How does a small protein grip a helical surface crowded with charge? The site on this target, a DUF86 domain-containing protein from unclassified Halobacteriales, mixes arginines and acidic residues with alanines and leucines. A binder must accommodate the charges while covering the hydrocarbon between them.

Target: MTDRTVAAEKLRLVDQYTDELREMRDVPRDEYLADVMRQRAVERSFMNAIQACIDIAEHVRATEGLAPDGTSKEAVEALGDAGIVSAETESRLIEAVGFRNVLAHRYGSIDHDVVYDLLHEDVAWLERFKREVARWLAE

Starting binder: SIEEKLSDATKERIISYLERKAAKLLEEVASGSEDAEEALEDYETISRILEKYGDSSSLEAKLAIFIAYLGFRDD

Computed backbone of the complex, before any changes:
Amino acid sequence: MTDRTVAAEKLRLVDQYTDELREMRDVPRDEYLADVMRQRAVERSFMNAIQACIDIAEHVRATEGLAPDGTSKEAVEALGDAGIVSAETESRLIEAVGFRNVLAHRYGSIDHDVVYDLLHEDVAWLERFKREVARWLAE
Amino acid sequence: SIEEKLSDATKERIISYLERKAAKLLEEVASGSEDAEEALEDYETISRILEKYGDSSSLEAKLAIFIAYLGFRDD
């Protein structure tokens, strides 16, 4: 019960930040590139969504007695190894961890065209993550 | 906390949503789409959750139904 409550709270955050990203992506590229406030909000929502996914992976790793230490990447790999998330979702989340690290550490070097492309390419892996984790948690 | 915000009324609204989702998934299975196997798996998962928790007002049931909503809802 307590484990389910913590995971549900984090899953709700993933859901919330995914919705924010979808709402913010509906602008032309030139408008996005000129809108610093939107750029910052998008970057924060990406960081927060990815962090919530990492937090779920760390929580599940700990409660399931999987590899007790390691990097965020290793926590994600542990979920994939346990069959809790698919290989495709595992792969995309590992890439997202890298992207989140870039956002966290690269002041002024962020390529806003690349972020715009990511915002429009695909947030569907976040939906897959939610579904796969929810399937495992709810049963 | 999320536990405190889950009412019986909220649970019932989510159950209605999940029932409609399950019906759509079953249509997808019947159509023989490329995703039919995944749709069947999702349908079976939602059905099990609704069967196990749908009639209960416990916190456990409310959480399970809410978690299923987060995982299976479409935007």

All structures and effects on binding here are computed, not measured. Every mutation is in the binder, and each trial is compared with the working design, the best so far, which changes only when a variant ranks better.

## Trial 1

What does Ile49→Ala in helix 2 do?

Prediction: It ranks far worse. Ile49 rests against target Ala138, whereas the variant has no reliable placement. A methyl group is probably too short to cover this small nonpolar spot.

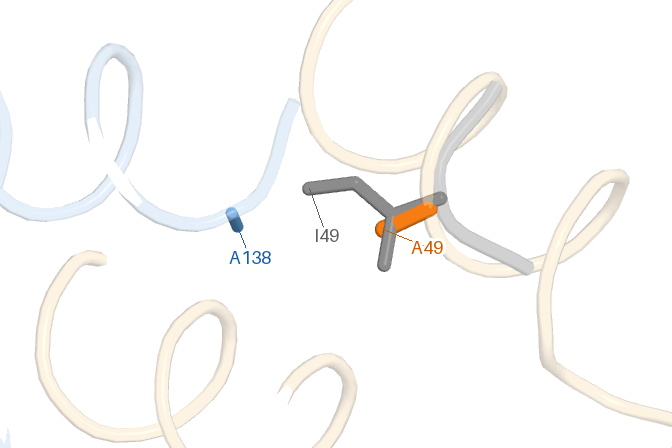
Ile49→Ala beside target Ala138, with the old side chain gray, the new one orange and target residues blue. In every panel, a dashed line is a polar contact in that particular model; the text follows the consensus of the predictions, so the two can differ.

## Trial 2

How do Asp42→Glu, Phe72→Gln and Arg73→Leu fare together?

Prediction: They are strongly disfavored by the calculation. Originally, Asp42 pairs with target Arg131, Phe72 lies against that arginine, and Arg73 bridges to target Asp15 and Asp19. The variant's position is uncertain, and no single mutation can be blamed.

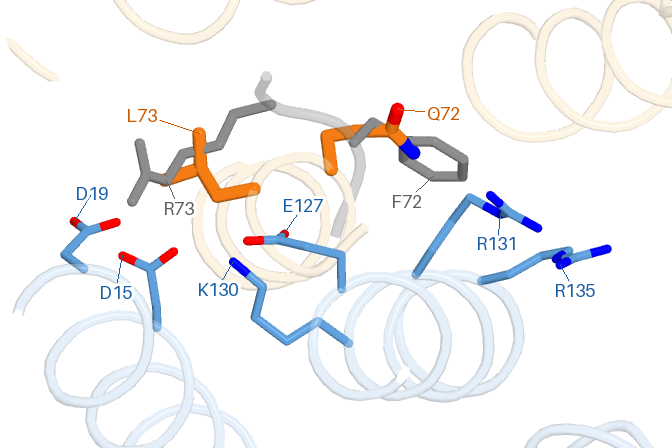
Phe72→Gln and Arg73→Leu near target Asp15, Asp19 and Arg131.

## Trial 3

What follows from Glu60→Ala, Phe66→Asn and Leu70→Asp in helix 3?

Prediction: Computed binding is much weaker, with no dependable arrangement. Glu60 normally pairs with target Arg4, Phe66 meets target Arg12, and Leu70 covers target Leu11, Arg12 and Asp15. Lost nonpolar surface or an acid beside Asp15 could each contribute.

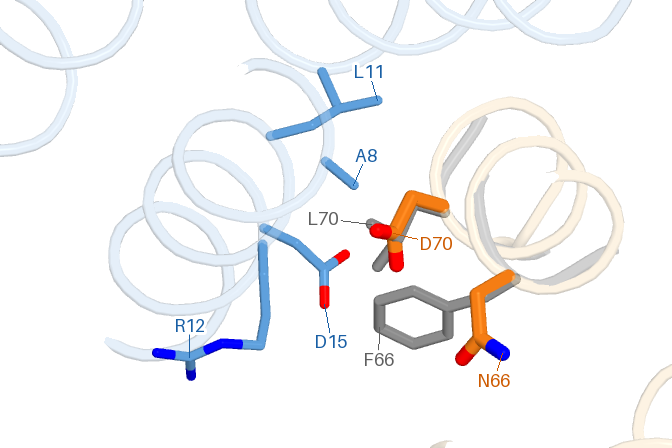
Phe66→Asn and Leu70→Asp near target Leu11, Arg12 and Asp15.

## Trial 4

What happens with Glu3→Thr and Glu60→Tyr?

Prediction: The pair is predicted to destabilize the complex greatly. Glu3 hydrogen-bonds to target Thr5, while Glu60 contacts target Met1 and Arg4. Removing both acids may suit this arginine-rich surface poorly, but the variant's pose is too uncertain to tell.

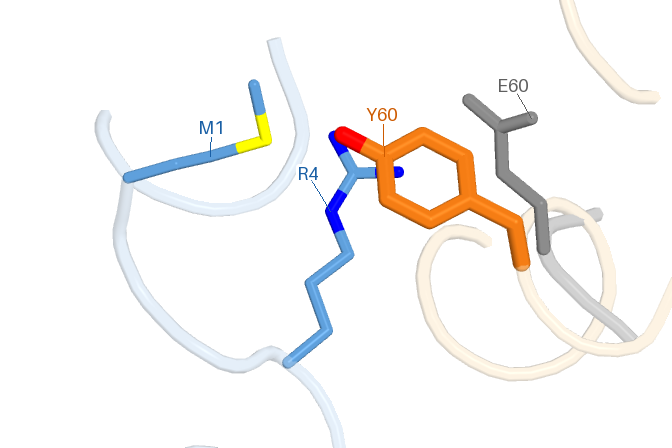
Glu60→Tyr beside target Met1 and Arg4.

## Trial 5

How does the combination of Ser1→Lys, Asp42→Gln and Ile49→Phe rank?

Prediction: It ranks far worse and finds no clear position. Ser1 has no lasting target contact to lose. Glutamine cannot reproduce Asp42's salt bridge to target Arg131, and phenylalanine might crowd target Ala138, though neither effect is isolated.

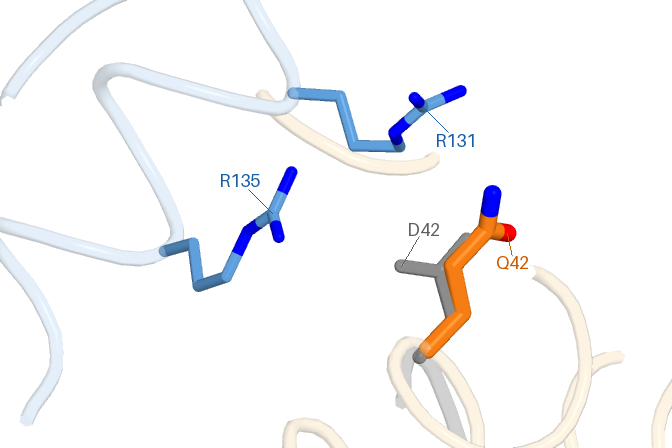
Asp42→Gln near target Arg131 and Arg135.

## Trial 6

What is the effect of Leu70→Tyr alone?

Prediction: It is computed to be highly unfavorable. Leucine nestles among target Leu11, Arg12 and Asp15, but with tyrosine the binder cannot be placed reliably. Together with the aspartate variant, this suggests a preference for a compact, nonpolar side chain.

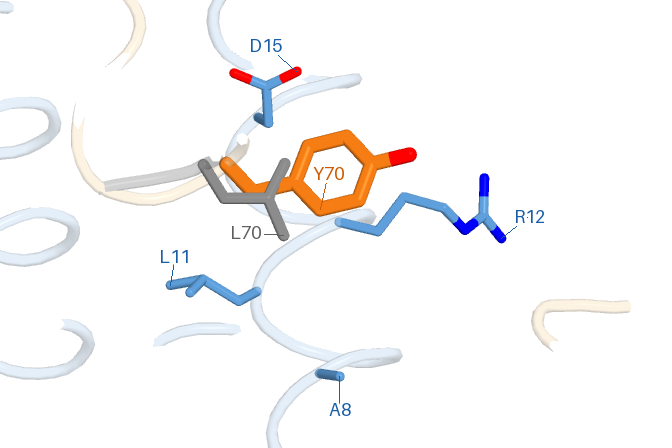
Leu70→Tyr among target Ala8, Leu11, Arg12 and Asp15.

## Trial 7

What do Arg48→Gln and Lys52→Leu do in helix 2?

Prediction: Modelled binding is weaker. Arg48's salt bridge to target Glu139 gives way to a glancing contact with target Ala138, and Leu52 loses lysine's faint touch on Glu139. Elsewhere, binder Leu63 gains contact with target Arg4, while binder Asp75 leaves target Arg22. Lost charge pairing plausibly explains the decline.

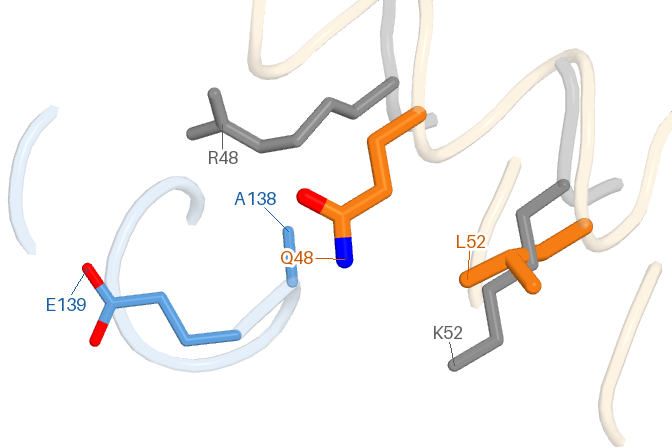
Arg48→Gln and Lys52→Leu near target Ala138 and Glu139.

## Trial 8

How does Asp42→Phe fare?

Prediction: The calculation strongly disfavors it. An uncharged ring replaces the carboxylate paired with target Arg131, and no trustworthy pose remains. Since the glutamate and glutamine variants also rank poorly, albeit with other mutations, both charge and short reach may matter.

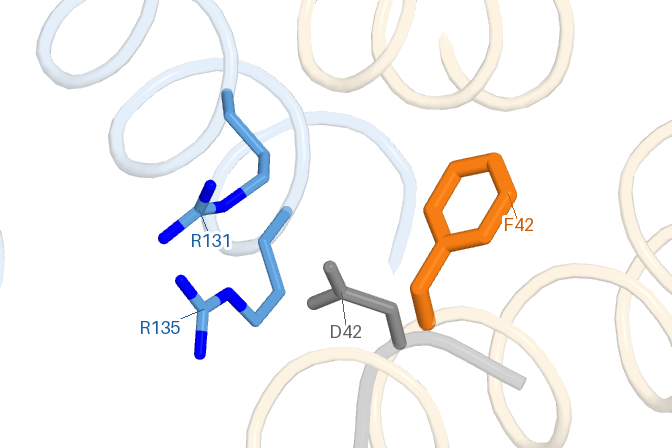
Asp42→Phe near target Arg131 and Arg135.

## Trial 9

What does Thr45→Phe do in helix 2?

Prediction: It is predicted to stabilize the complex and enters the working design. Threonine contacts target Arg135, whereas phenylalanine also reaches target Ala138 and Glu139. The broad ring probably covers more of their hydrocarbon portions. Binder Phe72 also gains contact with Arg135, and Leu70 a backbone hydrogen bond to target Lys130, although binder Asp75 loses its bridge to target Arg22.

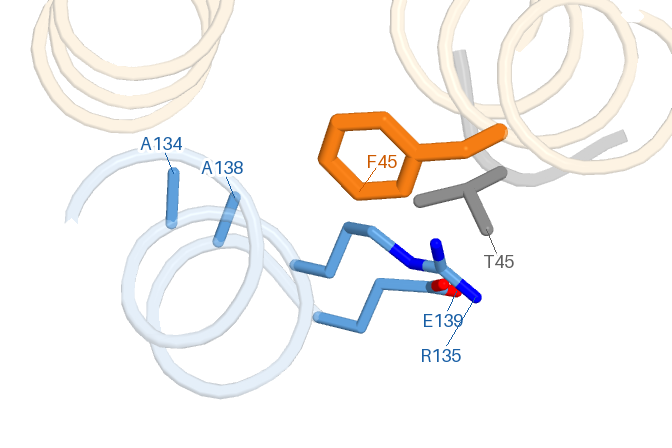
Thr45→Phe near target Ala134, Arg135, Ala138 and Glu139.

## Trial 10

What comes of Glu4→Pro with Phe66→Tyr?

Prediction: The pair ranks better, and both are carried forward. Position 4 stays clear of the target, and Tyr66 only grazes target Arg12, which phenylalanine contacts more fully. Binder Lys5 no longer sits near Arg12, possibly easing repulsion, and proline may stiffen its loop. Neither mutation can be credited separately.

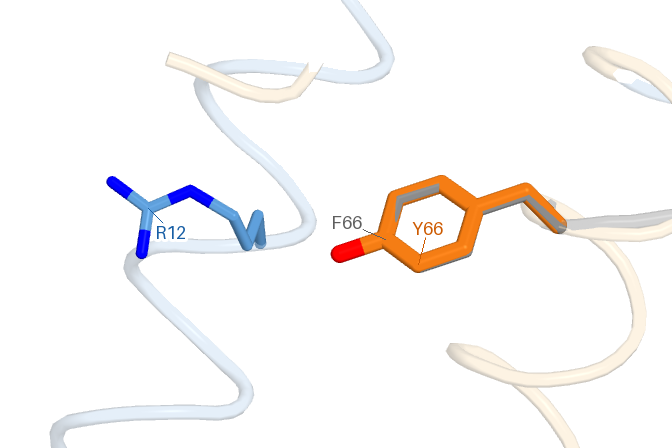
Phe66→Tyr beside target Arg12.

## Trial 11

What is the effect of Arg73→Asn in the terminal loop?

Prediction: Computed binding is essentially unchanged, so Arg73 stays. Arginine bridges to target Asp15 and Asp19 but sits near the like-charged target Lys130. Asparagine instead hydrogen-bonds to Asp15 and makes a backbone hydrogen bond with Lys130. These bonds and reduced repulsion may offset the lost salt bridges.

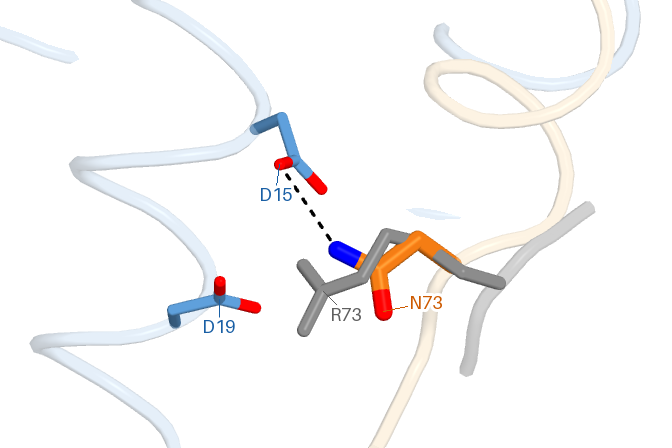
Arg73→Asn near target Asp15 and Asp19.

## Trial 12

How do Phe45→Trp and Leu70→Asn rank together?

Prediction: They rank far worse, leaving the binder's position unresolved. Tryptophan enlarges the ring lying against target Arg135, Ala138 and Glu139, while asparagine puts a polar group where leucine meets target Leu11. The result fits the earlier trials at position 70, so tryptophan itself cannot be judged.

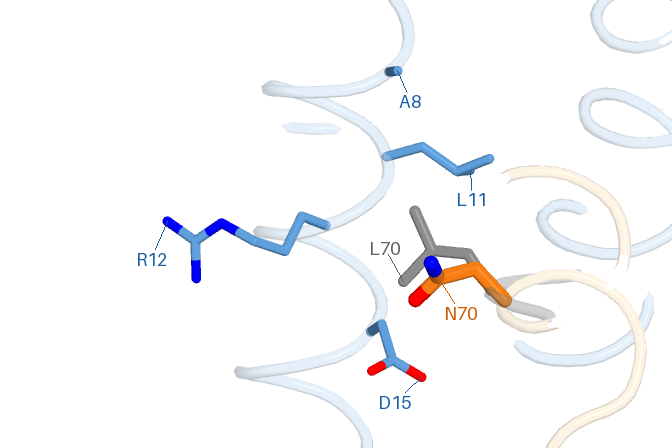
Leu70→Asn among target Ala8, Leu11, Arg12 and Asp15.

## Trial 13

What happens with Ile2→Arg and Phe72→Trp?

Prediction: Modelled binding is far weaker. Ile2, in the opening loop, spans target Thr5, Ala8, Glu9 and Arg12, whereas arginine merely brushes Arg12. Trp72 keeps phenylalanine's contacts with target Arg131 and Arg135, but binder Asp42 loses its bridge to Arg131. Either loss could matter.

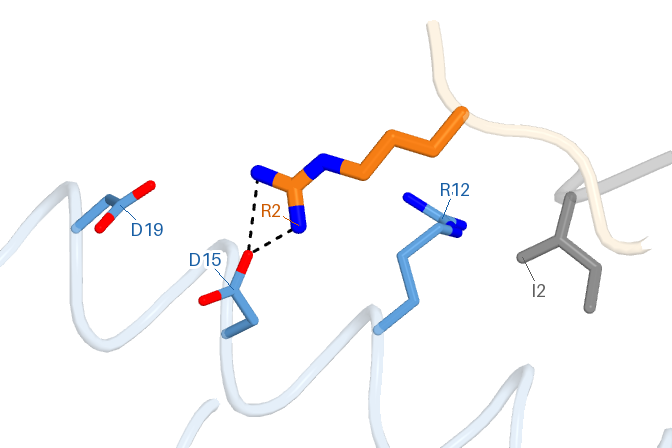
Ile2→Arg near target Arg12, Asp15 and Asp19.

## Trial 14

What does Glu60→Met do alone?

Prediction: It is computed to be very unfavorable. Both side chains lie against target Met1, so the contacts do not explain the drop. Every variant lacking this glutamate ranks poorly, suggesting that its charge matters.

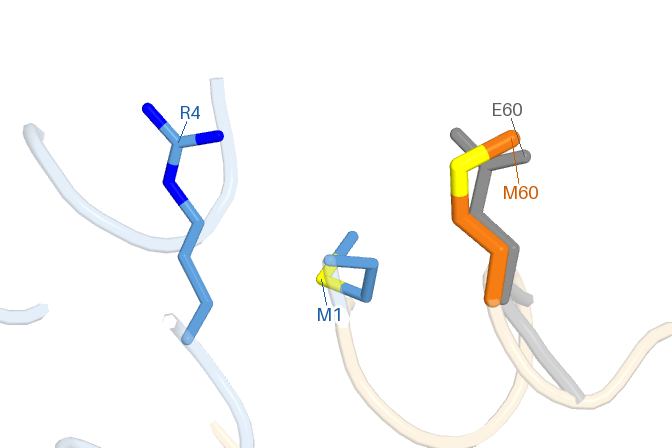
Glu60→Met beside target Met1 and Arg4.

## Trial 15

What follows from Ala30→Glu, Asp35→Gly and Ala68→Val?

Prediction: The calculation favors the set, and all three join the working design. None of the original residues holds a steady target contact. Afterward, only Val68 lightly meets target Ala138, while binder Phe45 and Ile67 lose contact with it. These shifts offer no clear explanation for the gain.

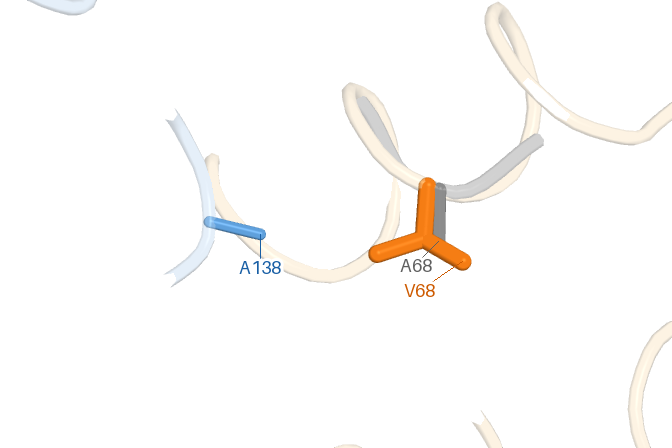
Ala68→Val beside target Ala138.

## Trial 16

How do Phe45→Met and Gly71→Asp fare?

Prediction: They are predicted to destabilize the complex severely, and the pose becomes unreliable. Methionine removes the ring against target Arg135 and Glu139. Gly71, in helix 3, skims target Glu127, Lys130, Arg131 and Ala134, where a side chain might not fit. Either change could be responsible.

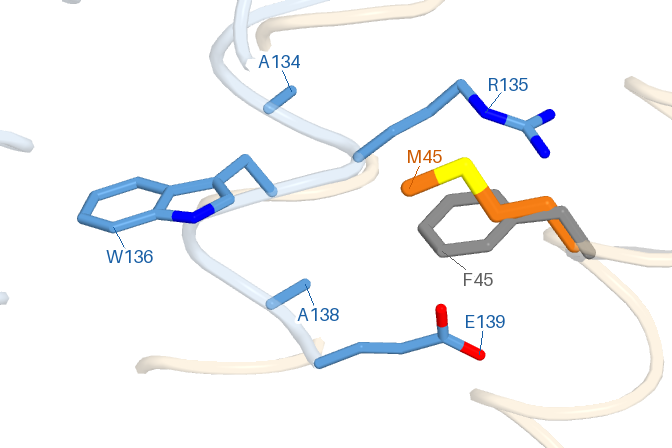
Phe45→Met near target Arg135, Ala138 and Glu139.

## Trial 17

What do Tyr53→Trp and Ile67→Trp do?

Prediction: The pair ranks far worse, with no convincing placement. Tyr53 only skirts target Ala138, but Ile67 sits among target Ala8, Ala134 and Leu137. An indole may overfill that nonpolar patch, though this trial does not isolate it.

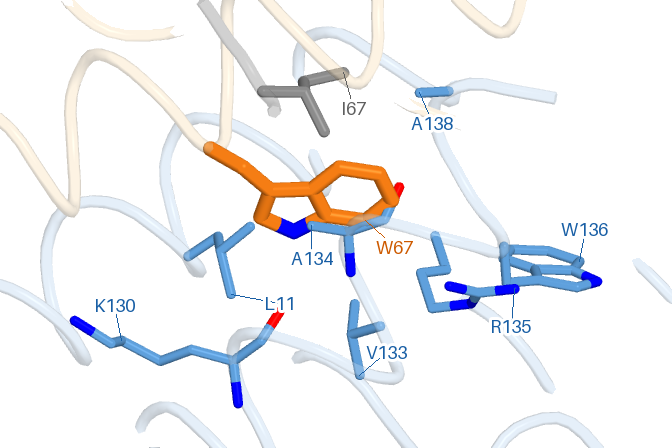
Ile67→Trp near target Leu11, Ala134 and Ala138.

## Trial 18

What is the effect of Ser33→Gly in a connecting loop?

Prediction: It is computed to be about neutral, and Ser33 remains. Neither residue engages the target steadily, which probably explains the indifference.

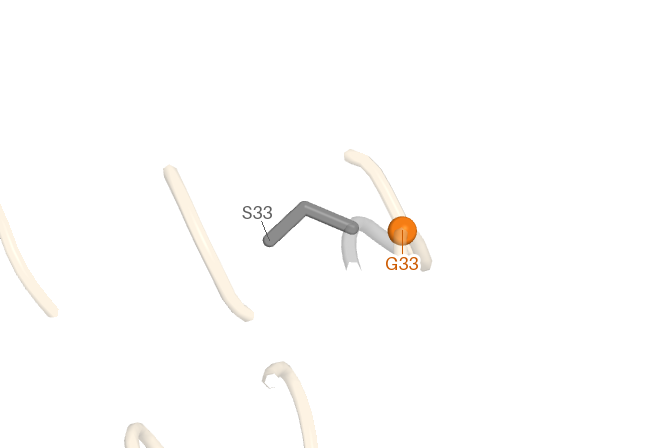
Ser33→Gly, with no target residue close enough to be drawn.

## What the target wants

The best design comes from trial 15 and carries Glu4→Pro, Ala30→Glu, Asp35→Gly, Thr45→Phe, Phe66→Tyr and Ala68→Val. It ranks far better than the start, with a confidently predicted interface.

Final binder: SIEPKLSDATKERIISYLERKAAKLLEEVESGSEGAEEALEDYEFISRILEKYGDSSSLEAKLAIYIVYLGFRDD

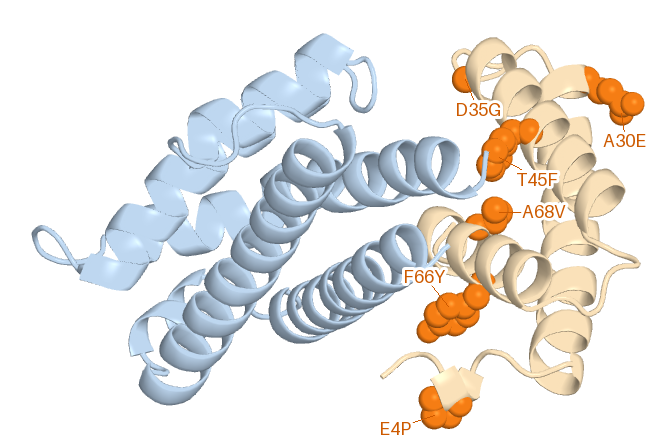
The final complex, with the target pale blue, the binder pale orange and side chains that differ from the start as orange spheres.

The predictions favor fitted nonpolar side chains: binder Ile49 against target Ala138, Leu70 beside target Leu11, and Phe45 across target Arg135 and Glu139. Binder Ile2, Ile67 and Phe72 extend this surface, though their individual importance is less certain.

Around it, they favor binder Asp42 facing target Arg131 and Arg135, glutamate at binder position 60, and probably Arg48 facing target Glu139. Binder position 73 accepts either arginine or asparagine near target Asp15.

The calculations argue against shrinking Ile49, replacing Leu70 with an aromatic or polar residue, and exchanging the acids at 42 and 60 for hydrophobic groups. More tentatively, they discourage added bulk at binder positions 67 and 71.